Reading a nanobody's interface with an actinomycete oxidoreductase domain

The target, an oxidoreductase C-terminal domain-containing protein from Actinomycetes, possibly just one domain of it: MSSPPARGPANWSYWYDSRIQFVGVPQADEIRVVWGSVDEHRFVALYRQGDRVTGALAVNGQREIMKYRMQIGRRTSWEEALEFAAKRNAAAPASA

The starting nanobody, numbered sequentially along the chain like the target: QVQLVESGGGSVQAGGSLRLSCAASGSISSFKYMGWFRQAPGKEREGVAALNTGSGRTYYADSVKGRFTVSLDNAKNTVYLQMNSLKPEDTALYYCAAVKGNLSEPLAVLFWNYWGQGTQVTVSA

Structure prediction before any mutation:
Amino acid sequence: MSSPPARGPANWSYWYDSRIQFVGVPQADEIRVVWGSVDEHRFVALYRQGDRVTGALAVNGQREIMKYRMQIGRRTSWEEALEFAAKRNAAAPASA
Amino acid sequence: QVQLVESGGGSVQAGGSLRLSCAASGSISSFKYMGWFRQAPGKEREGVAALNTGSGRTYYADSVKGRFTVSLDNAKNTVYLQMNSLKPEDTALYYCAAVKGNLSEPLAVLFWNYWGQGTQVTVSA
């Protein structure tokens, strides 16, 4: 078994059995998990710059992240993206 | 280009103490969080302690609460992890880390962008 270099260990050692998807840019002044659970390795987090959603990260959340790809491309407002996430959770909440 | 350099690791008997230091080569005021992660052989890297550099609020994994303390010295651009009452299960490679944005989950490893190379901590029974 070979290990990756020590740099960037989160992407290799933590996620090698998981599907990781990222859309947009990773620089953010806020990162908020809006669906799922980090501990269960199944979540979506939104990346904020100013008042816009500019990125999203999913771990084992392929269907969920697709709902944000268009919003990131349009630079949807942060509040609008959070409202979308809240409605999504009310209609089909993530498991506890 | 910011570099994070850990020091203070070593071997100690159970019940002992160690203090880890993480020196930043640039200003740490640009980071919203700094913290400590660890990885034991065969286990996932996990969050140990984090500190919001603005508010001073701290966050700890349940396994270390009451035993470990994270603190910051802005004048020295250094974050510390004081580890008391060490147990064999604390044996791991300990990493200093930082991130520029606010986090809803400060101990979640995947959101951290700046990493040190790690310092080994070994606790003998």

The structures here are computed, so every effect on binding is a prediction and not a measurement.

If we make L103I and F111N in the nanobody's CDR3 loop, would you predict a stronger or weaker binder? Much weaker. In the starting design, our working design for now, Leu103 rests against the target's Ile31, and Phe111 lies on a hydrophobic patch formed by the target's Ile31, Val33, Phe43, Ala45 and Leu57. The variant has no reliable placement on the target. Polar asparagine seems a poor match for that patch, though either replacement could be responsible.

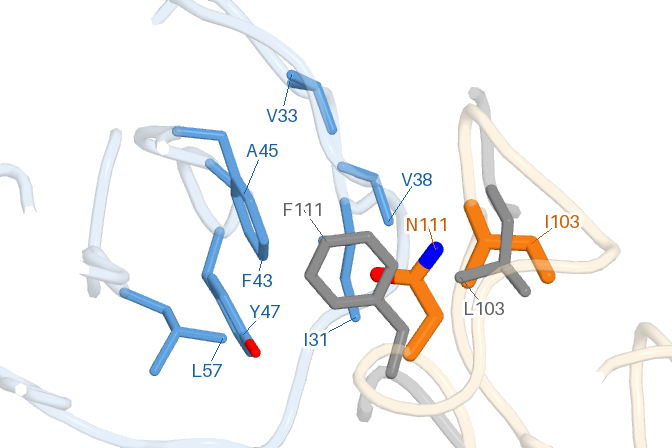
F111N and L103I overlaid on the earlier pose near target Ile31, Val33, Phe43 and Leu57, with old side chains gray, new ones orange and target residues blue. The close-ups each come from a single predicted structure, whose polar contacts are dashed; the text counts only contacts that most of the models share.

What are L110I and F111M likely to do to binding? Diminish it greatly, the prediction says. The binder's Leu110 normally touches the target's Trp15 and Leu57, but now no convincing complex forms. Both new side chains are hydrophobic, so greasiness alone appears insufficient. Flexible methionine may fill the patch less well than a flat ring, but this pair cannot tell us which replacement does the harm.

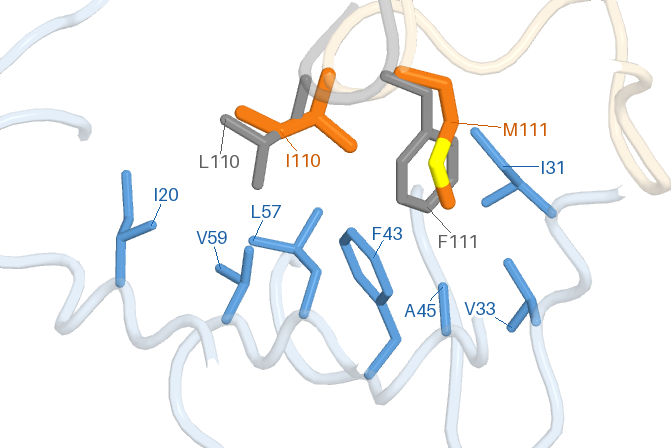
F111M and L110I with target Ile31, Val33, Phe43, Ala45 and Leu57.

Would the N102L variant be predicted to bind less well than the working design? No, comparable binding is predicted. The binder's Asn102 makes backbone-to-backbone hydrogen bonds with the target's Asp29 and Ile31, along a strand, and leans on Glu30. Leucine keeps all of this, although the pose shifts. Main-chain bonds do not need the side-chain amide, which probably explains the tolerance. We keep the starting design.

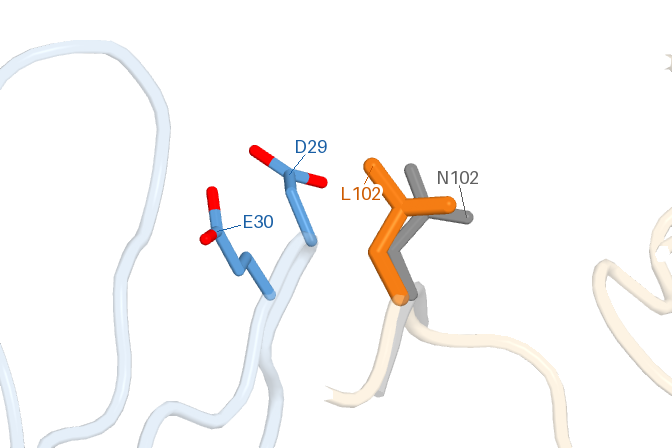
N102L beside target Asp29 and Glu30.

Would swapping the working design for the L110N variant improve our hit? No, it is predicted to be a major setback. Leucine's contacts with the target's Trp15 and Leu57 give way to an uncertain pose. Asparagine is about the same size, so polarity is the likely problem: an amide gives up its bonds to water when buried, and these nonpolar neighbors offer little in return.

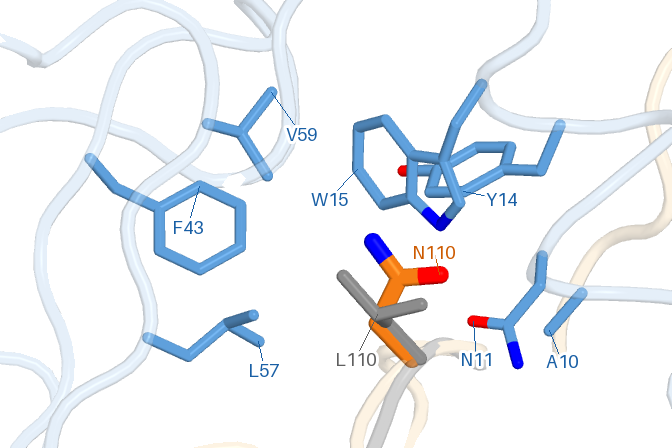
L110N overlaid on the earlier pose near target Trp15, Phe43 and Leu57.

Is it true that V109L with L110T would leave binding unaffected? No, predicted binding drops sharply. The binder's Val109 has no persistent target contact, while Leu110 does, and the variant cannot be placed with confidence. Suspicion falls on the shorter, more polar threonine, which would cover Trp15 and Leu57 poorly, although Leu109 might also disturb the loop.

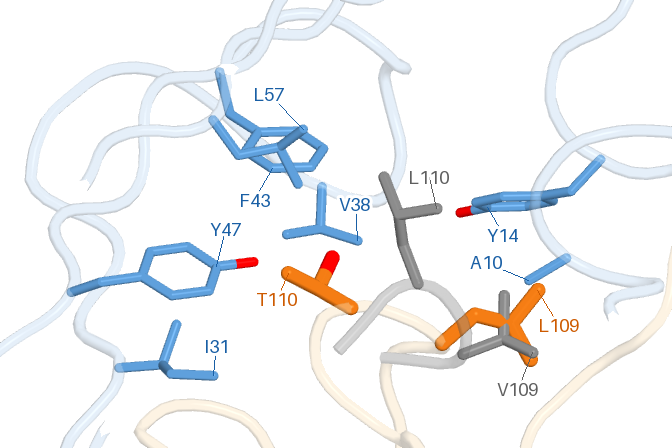
L110T and V109L overlaid on the earlier pose near target Tyr14, Val38, Phe43 and Leu57.

With F111S alone, would you call the result stronger or weaker? Far weaker, by prediction. Serine removes the ring that spans the target's patch from Ile31 to Leu57, and the model finds no dependable binding position. With nothing else changed, we can infer that Phe111 is an anchor that a small polar residue cannot replace.

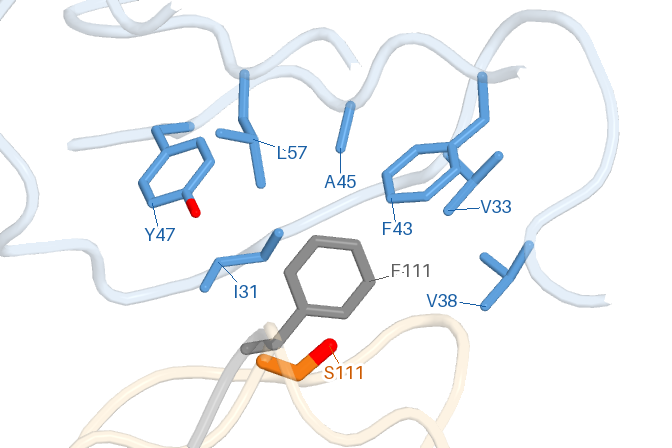
F111S overlaid on the earlier pose near target Ile31, Val33, Phe43, Ala45 and Leu57.

What should N102S and S104R do to binding? They are predicted to reduce it severely. The binder's Ser104 pairs its backbone with the target's Ile31, lies against Arg32 and hydrogen-bonds to the backbone of Val33. Neither these contacts nor those of position 102 can be traced in the poorly defined complex. Since position 102 has accepted leucine, arginine is the likelier cause, bringing bulk and positive charge next to Arg32.

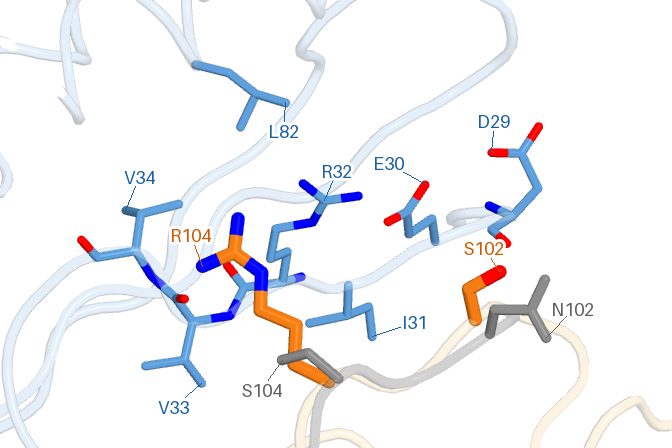
S104R and N102S overlaid on the earlier pose along target Asp29 to Val34.

Is the variant with S104Q and V109Y expected to bind less well? Yes, much weaker binding is expected, with no settled pose. Glutamine is neutral and can form hydrogen bonds, but it may be too long to take serine's place by the target's Val33 backbone. The large tyrosine at 109, where valine makes no lasting contact, could also contribute.

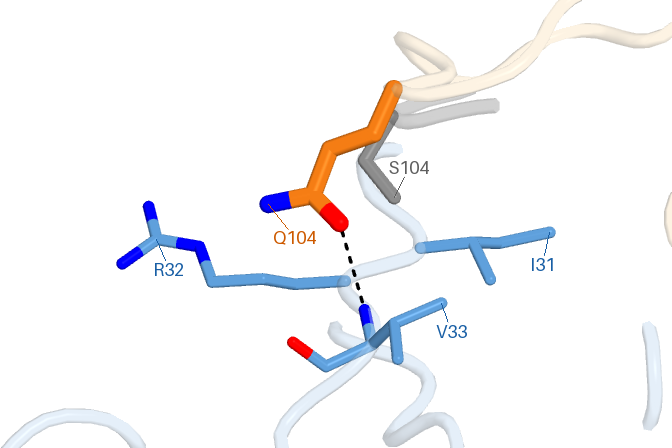
S104Q with target Ile31, Arg32 and Val33.

Would trading the working design for L103H be an improvement? No, the model predicts a large step back. Leu103 touches only the target's Ile31, yet with histidine the whole pose becomes doubtful. Perhaps leucine shields the neighboring backbone hydrogen bonds from water or supports the loop in a way a polar ring cannot. A modest contact can evidently matter.

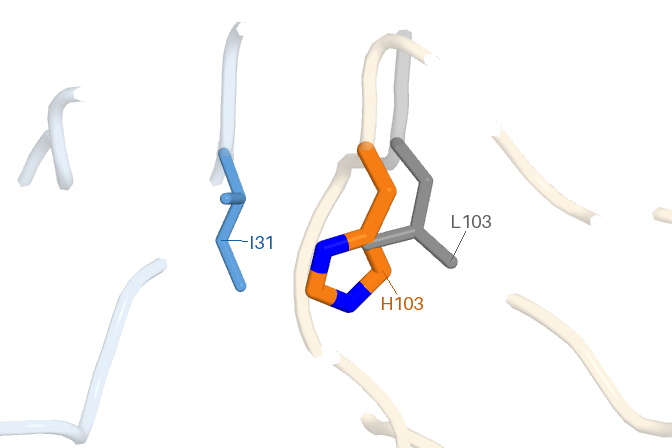
L103H overlaid on the earlier pose beside target Ile31.

Is it true that G101D would make no difference? No, computed binding falls steeply. The binder's Gly101 only grazes the target's Ala28, Asp29 and Glu30, and the aspartate variant has no trustworthy pose. A new carboxylate beside these acidic residues would plausibly be repelled, and it may be crowded too.

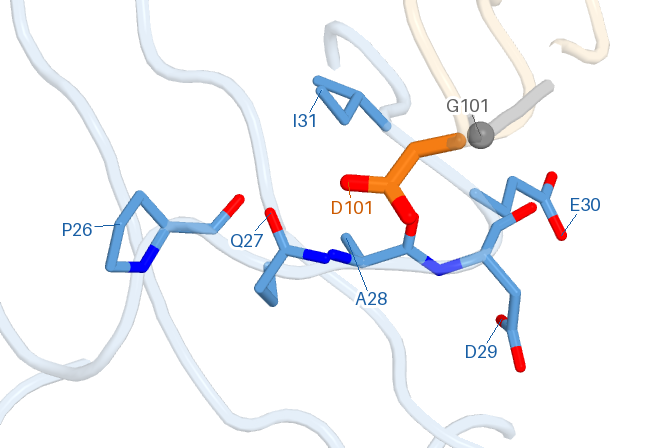
G101D overlaid on the earlier pose near target Ala28, Asp29, Glu30 and Ile31.

If G101Y and L103S go in together, is the predicted binder stronger or weaker? It is predicted to be much weaker, and its position on the target is unresolved. Tyrosine puts a large ring where glycine skims the target's Ala28 to Glu30, while serine withdraws leucine's hydrophobic cover from Ile31. Either could account for the loss.

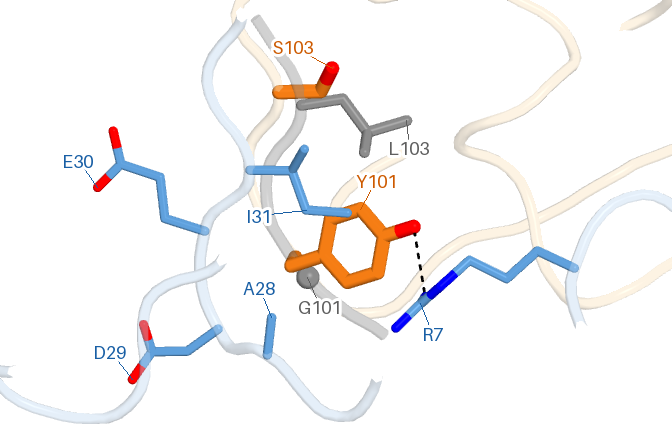
G101Y and L103S with target Ala28, Asp29, Glu30 and Ile31.

What are L103K and S104W likely to do? Weaken predicted binding considerably, leaving no credible pose. Lysine brings a charge to the position facing the target's Ile31. Tryptophan exchanges serine's small hydroxyl for a bulky ring near Arg32 and Val33. Both could upset the pairing with the target's strand, and we cannot separate their effects.

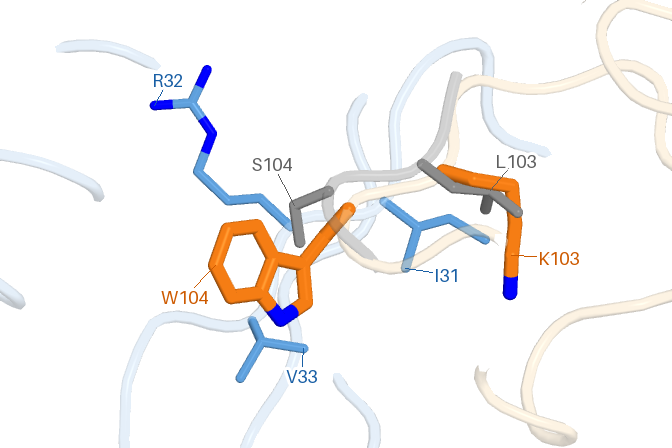
S104W and L103K overlaid on the earlier pose beside target Ile31, Arg32 and Val33.

Would one anticipate poorer predicted binding from F111K? Yes, far poorer binding is expected. Phenylalanine's broad contact with the target's hydrophobic patch is replaced by no clear arrangement at all. Lysine has a long hydrocarbon stem, but it lacks the flat ring, and its charged tip would presumably be costly to bury there.

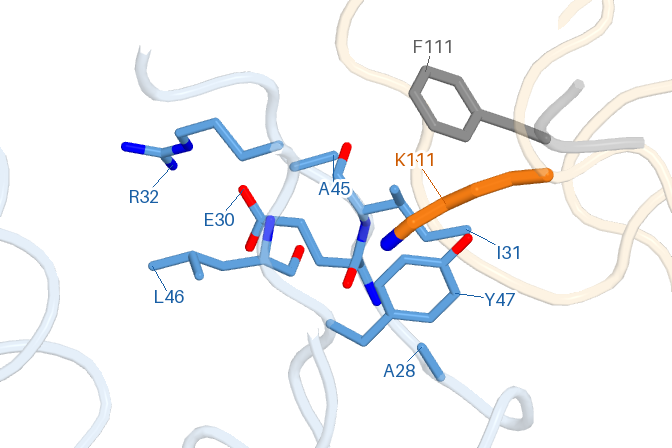
F111K overlaid on the earlier pose near target Ile31, Ala45 and Tyr47.

Would the variant with G101W and S104W give us a better hit? No, it is a serious setback in the prediction, without a well-defined complex. Glycine and serine both sit close to the target's Asp29 to Val33 strand. Large rings may hold the backbones too far apart to hydrogen-bond, though we cannot assign that to one tryptophan.

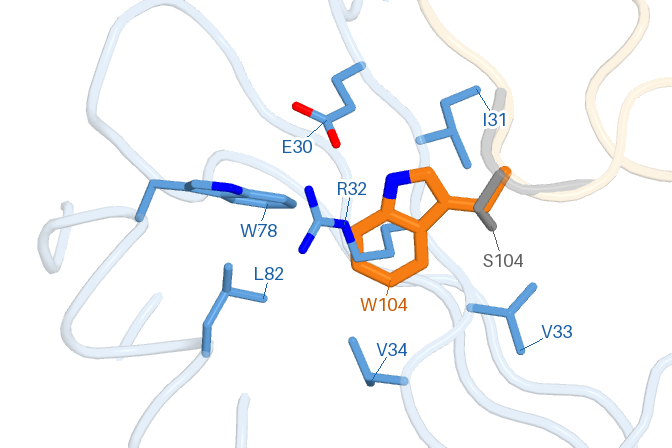
S104W overlaid on the earlier pose near target Ile31, Arg32, Val33 and Trp78.

Is it true that N102A and V109A would leave binding as it is? No, predicted binding rises. Ala102 keeps the backbone bonds to the target's Asp29 and Ile31 and the contact with Glu30, and Ala109, like valine, has no consistent target contact. The pose shifts, and the binder's Phe111 loses touch with Leu57. These contacts do not explain the gain, and neither replacement can take the credit alone. We carry both into the working design.

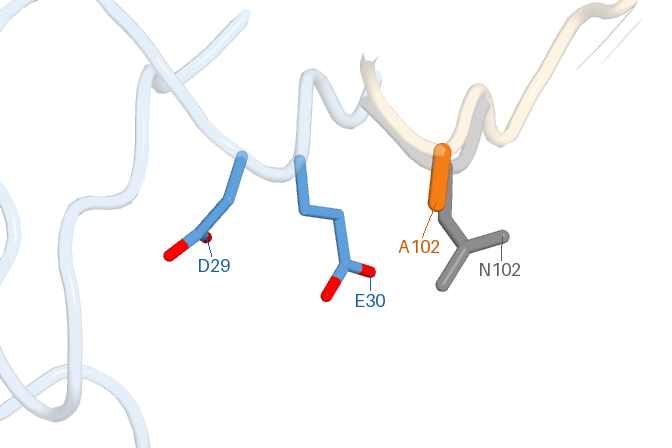
N102A beside target Asp29 and Glu30.

If we now make L110I by itself, would you predict a stronger or weaker binder? Stronger. In the shifted pose, Leu110 lies against the target's Phe43 and Leu57. Isoleucine keeps those contacts, and the binder's Phe111 regains Leu57. Moving the branch point may let these neighboring side chains fit the patch together more snugly. The earlier loss with L110I and F111M now points toward methionine, although the surrounding loop differed then. Ile110 joins the working design.

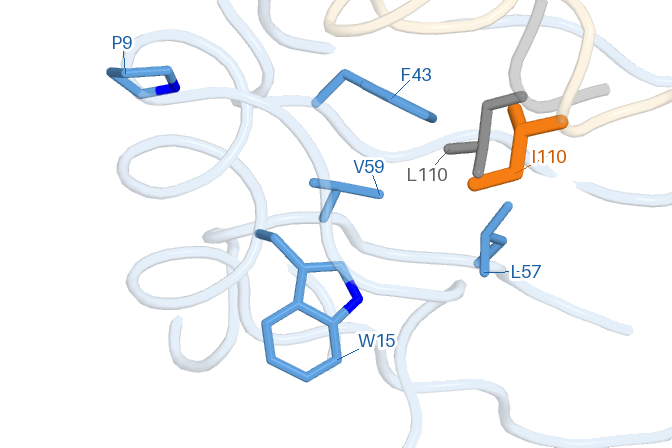
L110I with target Trp15, Phe43, Leu57 and Val59.

What are S104D and I110F likely to do to binding? Lower it markedly, according to the model, which gives no secure pose. Aspartate might seem suited to the target's Arg32, but it may not reproduce serine's bond to the Val33 backbone, a job a hydroxyl can do as donor or acceptor. Phenylalanine may overfill isoleucine's space by Phe43 and Leu57. Either could be at fault, and we keep neither.

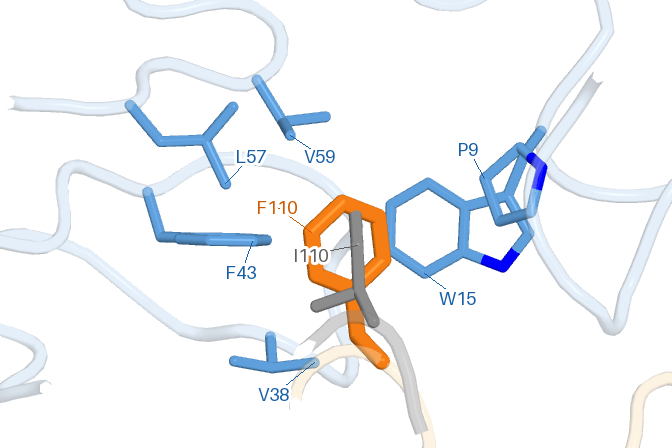
I110F with target Trp15, Val38, Phe43 and Leu57.

Would the variant with T53V and G101A be predicted to bind less well than the working design? No, better binding is predicted. Where glycine only brushed the target, Ala101 sits against Asp29, Glu30 and Ile31. The binder's framework Gly42 also gains a backbone hydrogen bond to the target's Tyr14. Position 53, in CDR2, has no regular target contact before or after. A methyl group filling a small gap is the plausible explanation, but T53V may contribute. Both are carried forward.

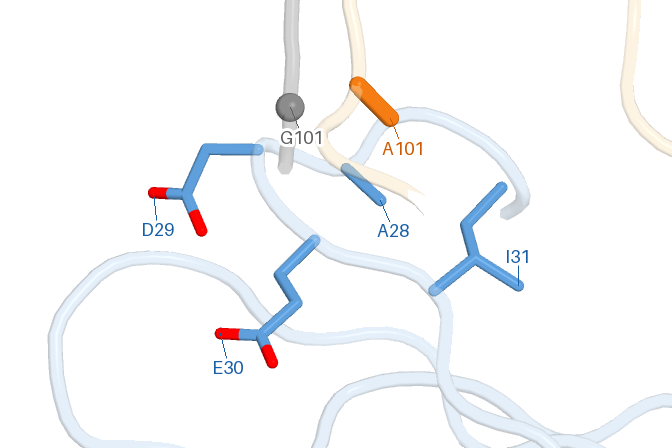
G101A with target Ala28, Asp29, Glu30 and Ile31.

This design, carrying T53V, G101A, N102A, V109A and L110I, is the best overall, with a confidently modelled interface and far better predicted binding than the start.

Its sequence: QVQLVESGGGSVQAGGSLRLSCAASGSISSFKYMGWFRQAPGKEREGVAALNVGSGRTYYADSVKGRFTVSLDNAKNTVYLQMNSLKPEDTALYYCAAVKAALSEPLAAIFWNYWGQGTQVTVSA

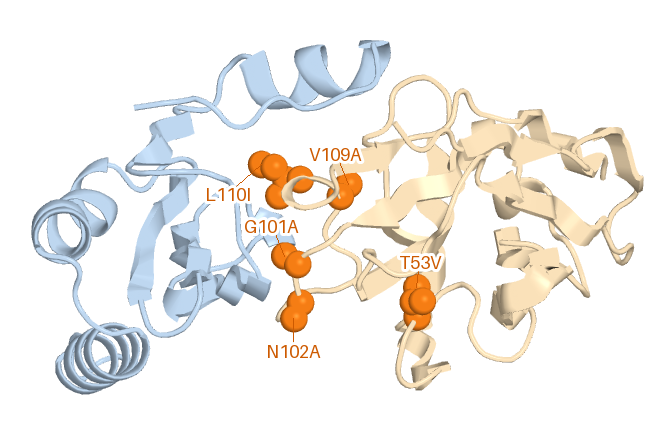
The whole final complex, with the target pale blue, the binder pale orange and the side chains that differ from the start as orange spheres.

So what does this target want from a binder? The predictions favor a CDR3 that pairs its backbone with the target's Asp29 to Val33 strand through positions 102 and 104. They favor small, uncharged alanine at 101, leucine at 103 against Ile31, and serine at 104, although serine was only ever replaced alongside other changes. Position 102 is more forgiving, accepting asparagine, leucine or alanine.

On the target's hydrophobic patch, they favor phenylalanine at 111 and a branched aliphatic residue at 110, preferably isoleucine, which in the final model meets Trp15, Phe43 and Leu57. Alanine is accepted at 109. Around this core, the binder's Glu105 touches Val33, Ala108 touches Val38, Gly42 and Glu44 meet Tyr14, and Glu44 hydrogen-bonds to His41, though none of these binder residues was varied. The predictions argue against polar or charged side chains at 103, 110 and 111, against an acid at 101 and, less certainly, against bulk at 101, 104 and 110.